The target was a DUF6036 domain-containing protein from Pseudomonadota: MNRGQLQHVILEVGRRFDLETFYIIGSAAIFAAVSDLAPGELTATRDVDVIPLNDDPTLIDRIDFVLGEASDFDDEYGYYVQGASSRTPSYAPRSWQRRCIPVRVETYIGLCMEPHDLALSKLGAGREKDLDFVRAAFDLAVIDRDELLGRVADIDCPQDMRDRIEERIRALAK

The starting design was a 63-residue minibinder: GPLEEEARYTVRKWIGVVYPDVGLSPEEQEKIVDEGMEEYKKNKPKNIRQMLKLVKDFLKERN

The predicted pose of the binder on its target:
């Protein structure tokens, strides 16, 4: 995945579903902030997670059917769109929506999850691939340790989970 | 198995996408699901991607 492919998805989602503005979360959101020269841990994703502003499950299912995995779109381009609900970004800090980076293609706007909020969501999930992503984001200096630590208090989760996220931040920033 | 259960759910989920304007009765929906599962048994998909392709093709051709 690269920035041009992200922009292509914004155009196709906007046109096909008549959506002027929508959120983009998950790994592909990083391309609002990084160039096409990003390392494989940041570029390995083949999907773009899209949250419509109206959290309509029928619209989410339509996006999956038309642009999702094994669609004609996926067969043609080798990447695809996954519809998601507003609850999907687990461990996202409060107000993550307000920090999104707008990416405009024609009249359409993808509101891409900001790299620190995205990294915290991955640090909460804690799968090995999630930690590899965060490590690569540190290496590119698109996330800052102190900024991450400052946002942990805004994550709605148990305290022991916030403590674990802080441990992961400190381990990966070194 | 688990892939067959996922296929049945997927057919049922996407009926609303393909037939949005028609108030299908539960019986009509289950008939479509059963037809989709017959396609599943004929084609014997081996993974999620193959199953998704099969279900999408089935629903497109039926509509």

The site ran from target Asp61 to Asp75 and was largely acidic. Asp61, Arg62, Asp64 and Phe65 lay in a helix, Gly68 to Ser71 formed a loop, and Asp72, Asp74 and Asp75 were helical again. The binder faced it with its first and third helices. All structures and binding effects described here were computed, and none was measured.

Round one put isoleucine in place of binder Leu52, which lay against target Glu69 from the third helix. Binding was expected to stay level with the starting design. Isoleucine kept the same contact, as suited a similar hydrocarbon side chain, and was not retained.

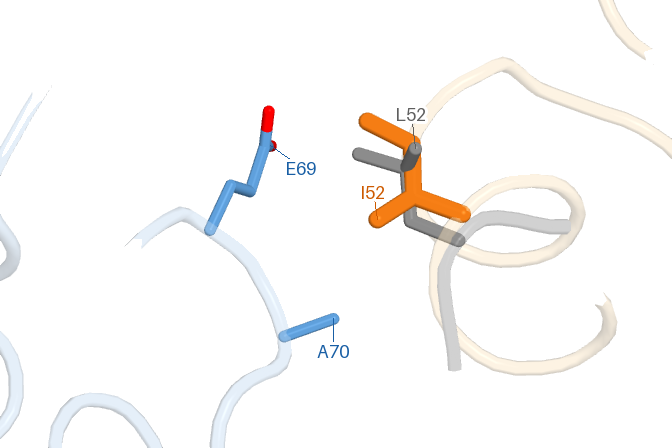
Isoleucine in place of Leu52 near target Glu69 and Ala70, with the old side chain gray, the new one orange and target residues blue. In every panel, a dashed line is a polar contact in that particular model; some don't hold up in repeat predictions, and the text doesn't count them.

Round two tried valine in place of Trp14 and tryptophan in place of Leu52. Trp14, in the first helix, touched target Asp64 and Phe65 and hydrogen-bonded to the Asp61 backbone; Leu52 touched Glu69. The pair shifted predicted binding sharply for the worse, leaving no reliable complex. A cavity at 14 or crowding at 52 could have been responsible.

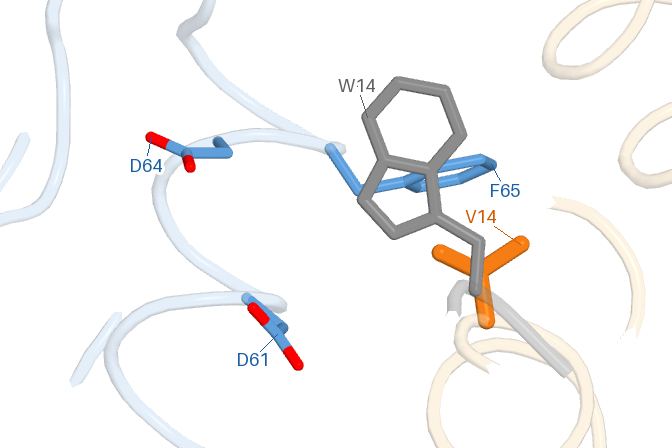
Valine in place of Trp14, with target Asp61, Asp64 and Phe65.

Round three brought arginine in place of Lys53 and methionine in place of Lys56, both in the third helix. Lys53 paired with target Asp75, while Lys56 rested on Phe65 and hydrogen-bonded to the backbones of Asp64, Phe65 and Glu69. The variant was probably indistinguishable from the starting design and was set aside. Arg53 paired with Asp72 instead, touching Ala70 and bonding to its backbone. Met56 lay against Phe65, Ala70 and Ser71, and binder Arg49 was no longer near the like-charged target Arg46. These gains may have offset the lost hydrogen bonds.

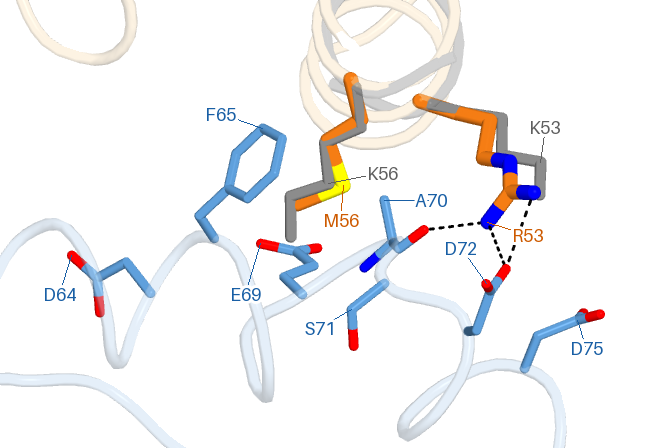
Arginine in place of Lys53 and methionine in place of Lys56, with target Asp64, Phe65, Glu69, Ala70, Ser71, Asp72 and Asp75.

Round four combined glutamate in place of Trp14 with lysine in place of Arg49. Trp14 met target Asp61, Asp64 and Phe65; Arg49, in the third helix, touched Ala70 and formed salt bridges with Asp74 and Asp75. Binding was expected to fall far below the starting design's, and no trustworthy arrangement emerged. Lysine preserved its position's charge, so an acid among the target's aspartates was the likelier, though unproven, cause.

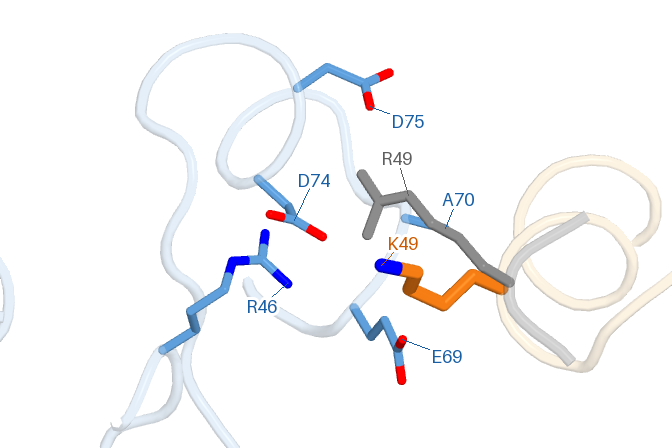
Lysine in place of Arg49, overlaid on the earlier design's pose, with target Arg46, Glu69, Ala70, Asp74 and Asp75.

Round five tested threonine in place of Ile48, a third-helix residue without lasting target contact. It shifted predicted binding favorably, and the variant became the best design so far. Thr48 only grazed target Glu69. A smaller, polar group may have suited that acidic edge, but so faint a contact explained little.

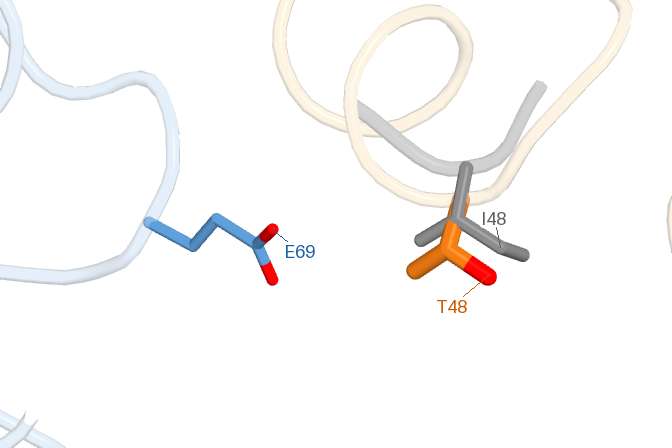
Threonine in place of Ile48, with target Glu69.

Round six put histidine in place of both Lys13, which touched target Asp61 from the first helix, and Leu52, which touched Glu69. This variant was probably much looser than the best design so far, with no dependable position on the target. Losing a positive charge near Asp61 or fitting a polar ring against the loop could each have hurt.

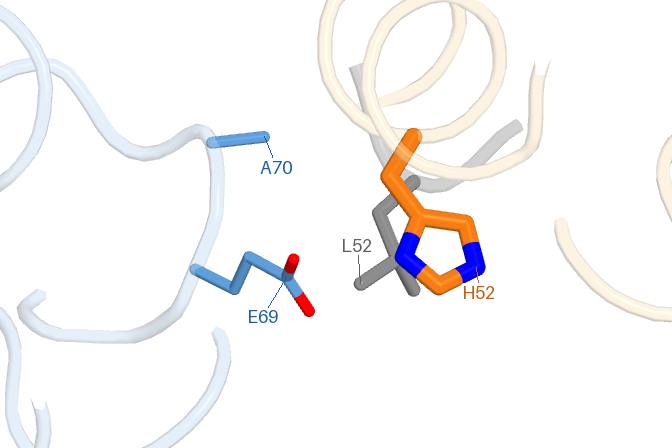
Histidine in place of Leu52, with target Glu69 and Ala70.

Round seven paired phenylalanine in place of Trp14 with glutamine in place of Lys31. Trp14 lay against target Asp61, Asp64 and Phe65 and bonded to the Asp61 backbone; Lys31, in the second helix, had no regular contact. Binding was expected to increase over the best design so far, and both replacements were kept. Phe14 still met Asp64 and Phe65, Gln31 stayed off the target, and binder Lys13 gained a salt bridge with Asp64. The tryptophan's hydrogen bond was evidently dispensable. The smaller ring may have made room for Lys13, although neither replacement was tested alone.

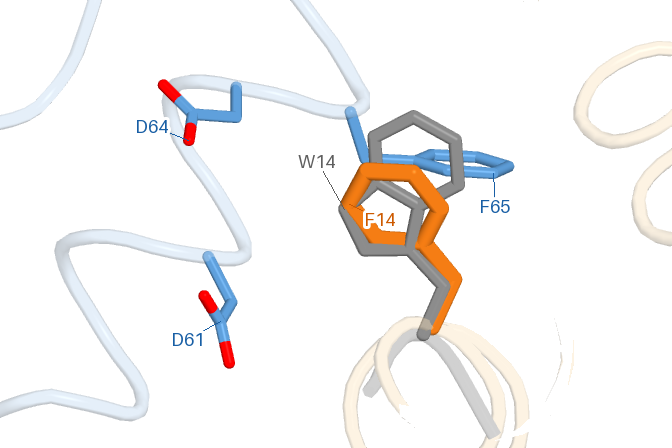
Phenylalanine in place of Trp14, with target Asp61, Asp64 and Phe65.

Round eight introduced aspartate in place of both Leu52, beside target Glu69, and Lys60, which touched Phe65 and paired with Asp72 from the third helix. Together they shifted predicted binding steeply downward, and no credible complex formed. Both new acids would have faced target acids, making repulsion a plausible reason.

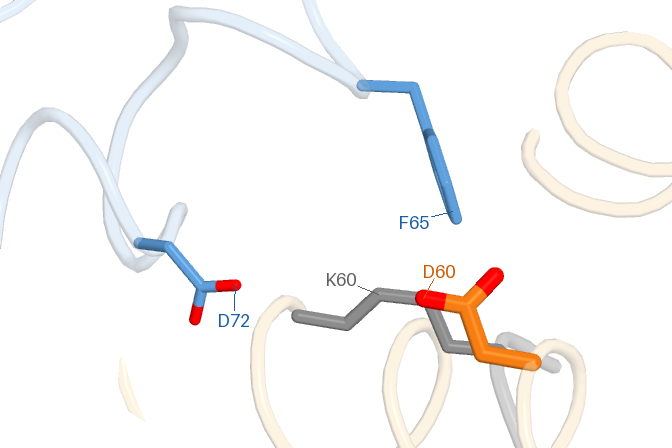
Aspartate in place of Lys60, overlaid on the earlier design's pose, with target Phe65 and Asp72.

Round nine returned to isoleucine in place of Leu52, against target Glu69, and added valine in place of Asp57, a third-helix residue without sustained contact. The result was probably tighter than the best design so far and succeeded it. Ile52 touched Glu69 and Ala70, and binder Lys53 now touched Ala70 and bonded to its backbone, while binder Leu59 left Phe65. Val57 made no steady contact, but removing an acid may have helped near this acidic surface. Isoleucine alone had made little difference in an earlier design, so the credit remained uncertain.

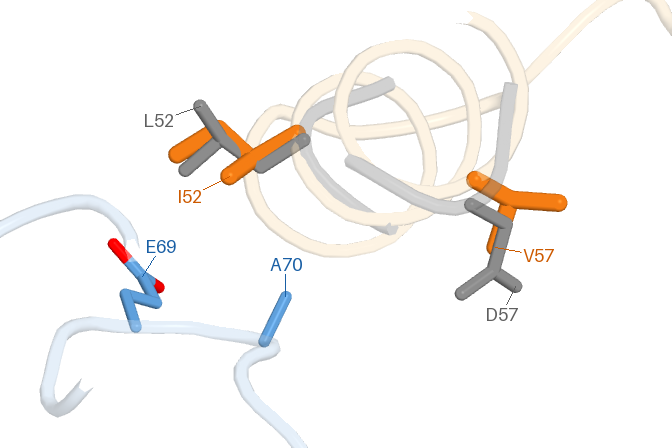
Isoleucine in place of Leu52 and valine in place of Asp57, with target Glu69 and Ala70.

Round ten tried leucine in place of Arg49 and asparagine in place of Lys56. Arg49 touched target Glu69 and Ala70 and paired with Asp74 and Asp75; Lys56 lay on Phe65 and bonded to the nearby backbone. Binding was expected to drop far below the best design so far, with no reliable fit. Leucine could not form salt bridges, and asparagine may have lacked the reach of lysine or the previously tolerated methionine.

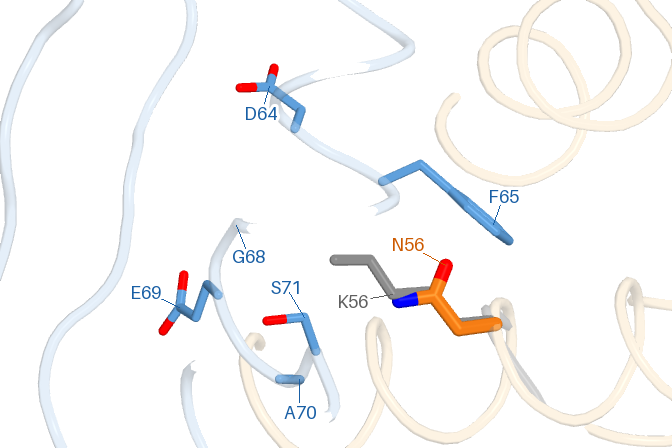
Asparagine in place of Lys56, overlaid on the earlier design's pose, with target Asp64, Phe65, Gly68, Glu69, Ala70 and Ser71.

Round eleven put glutamine in place of Tyr9, a first-helix residue without persistent target contact. It left predicted binding about where it was and was not adopted. Gln9 also stayed off the target, which likely explained the indifference.

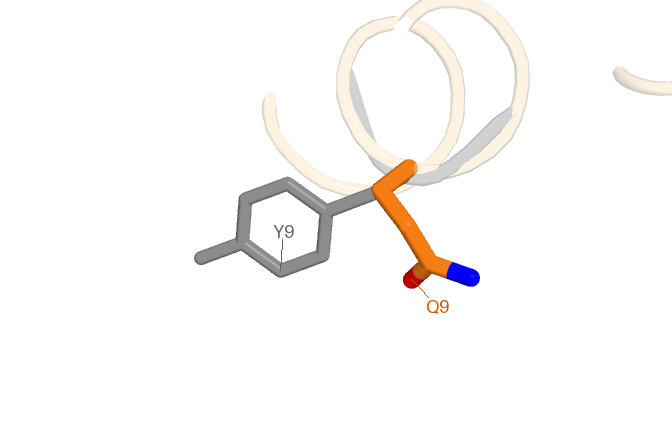
Glutamine in place of Tyr9, with no target residue near enough to draw.

Round twelve combined glutamine in place of Tyr9 with lysine in place of second-helix Glu39; neither original residue engaged the target. The variant was probably on a par with the best design so far, which stood. Neither new residue made steady contact, though binder Lys13 now also leaned on target Asp64. Extra positive charge away from the site apparently added little.

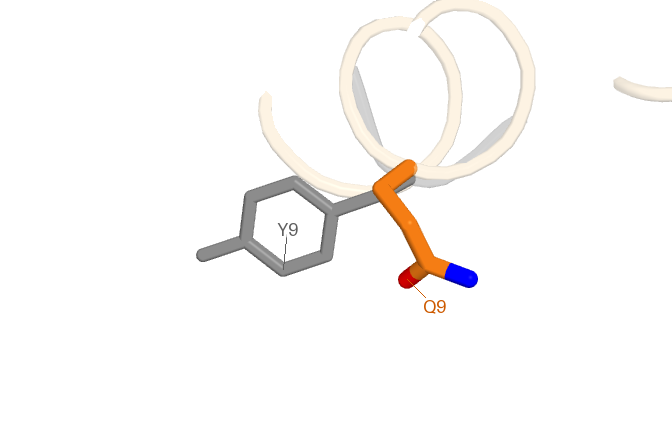
Glutamine in place of Tyr9, without any target residue in range.

Round thirteen tested asparagine in place of Val17 and leucine in place of Lys53. Val17 met target Asp61, Arg62 and Phe65 from the first helix; Lys53 held Ala70 and paired with Asp72 and Asp75. Binding was expected to decrease greatly, and the complex could not be placed with confidence. A polar group beside Phe65 and the loss of salt bridges may both have contributed.

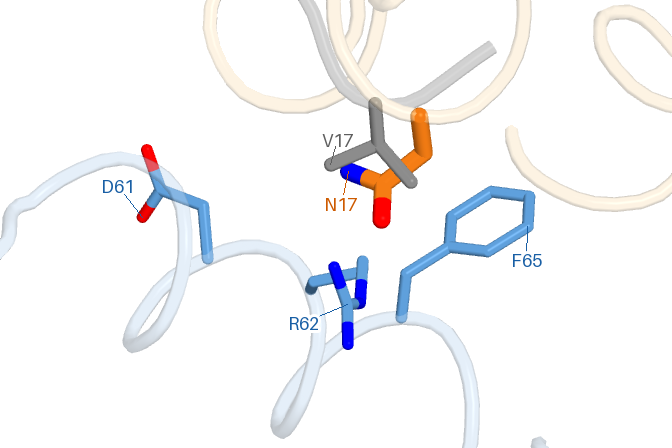
Asparagine in place of Val17, with target Asp61, Arg62 and Phe65.

Round fourteen joined glutamine in place of Tyr9 to arginine in place of second-helix Lys41, both positions without regular contact. These left predicted binding essentially unchanged and were dropped. Binder Lys13 again leaned on target Asp64, but the new residues remained outside the interface, presumably why they mattered little.

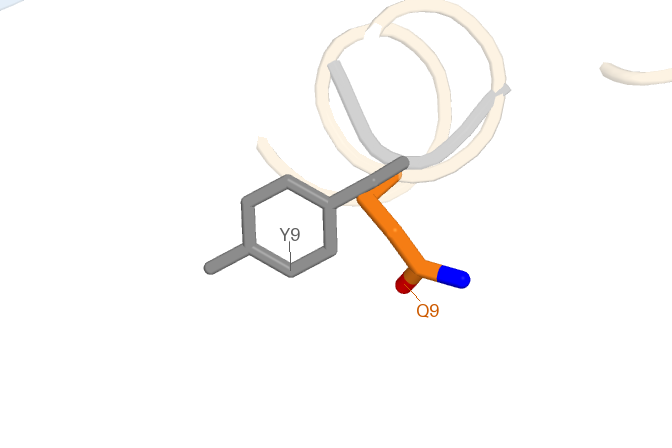
Glutamine in place of Tyr9, with no target residue close by.

Round fifteen tried serine in place of Lys53, which touched target Ala70, bonded to its backbone and paired with Asp72 and Asp75. The variant was probably looser than the best design so far and was rejected. Ser53 merely brushed Ala70, and the salt bridges were gone. Given arginine's earlier tolerance, the position appeared to need length and positive charge.

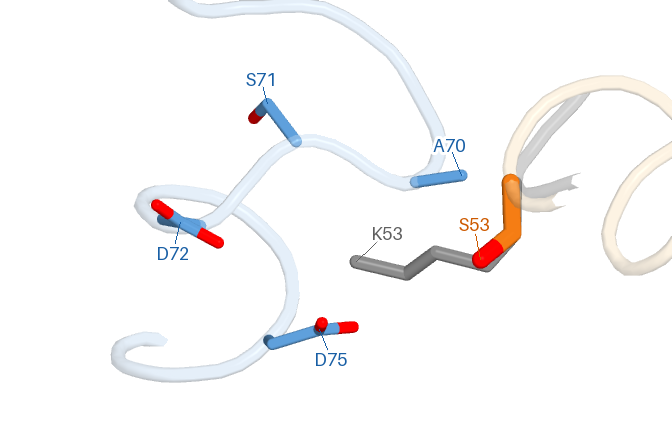
Serine in place of Lys53, with target Ala70, Ser71, Asp72 and Asp75.

Round sixteen put threonine in place of Val17, which lay against target Asp61, Arg62 and Phe65. Binding was expected to decrease, so the best design so far stood. Thr17 kept Arg62 and Phe65 but lost Asp61, and binder Arg49 lost Glu69. Since threonine resembles valine in shape, its hydroxyl probably suited this nonpolar contact poorly.

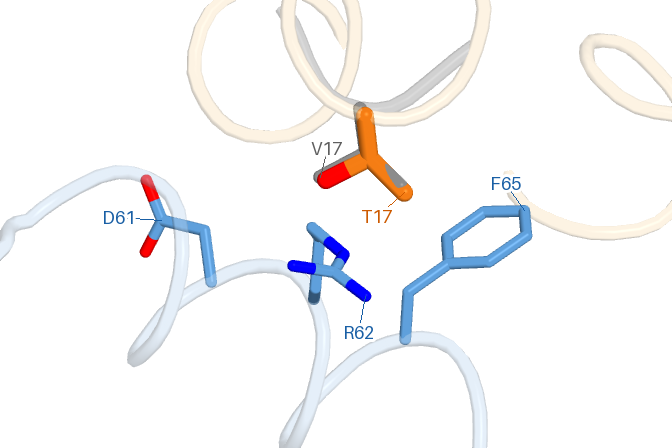
Threonine in place of Val17, with target Asp61, Arg62 and Phe65.

The best design overall came from round nine and carried Phe14, Gln31, Thr48, Ile52 and Val57. Its interface was confidently modelled, and it was predicted to bind far better than the start: GPLEEEARYTVRKFIGVVYPDVGLSPEEQEQIVDEGMEEYKKNKPKNTRQMIKLVKVFLKERN

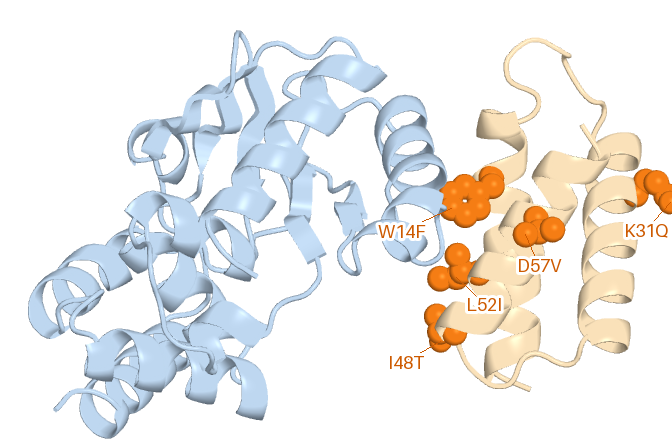
The final complex, target pale blue and binder pale orange, with side chains that differ from the start as orange spheres.

The predictions favored nonpolar cover for target Phe65, surrounded by long, positive side chains. On the binder, that meant an aromatic ring at 14, valine at 17 and 18, and isoleucine or leucine at 52 against the loop. Lys13 served target Asp61 and Asp64, Arg49 served Asp74 and Asp75, Lys53 served Asp72 and Asp75, and Lys60 served Asp72. Position 56 appeared to need a long side chain across Phe65. At the margin, threonine was favored at 48, while replacements at 9, 39 and 41 made little difference.

The clearest things to avoid were a polar residue at 17 and a short, neutral one at 53, each disfavored on its own. Acids at 14, 52 or 60, valine at 14, rings at 52, histidine at 13, leucine at 49 and asparagine at 56 also looked unfavorable, but only in paired replacements.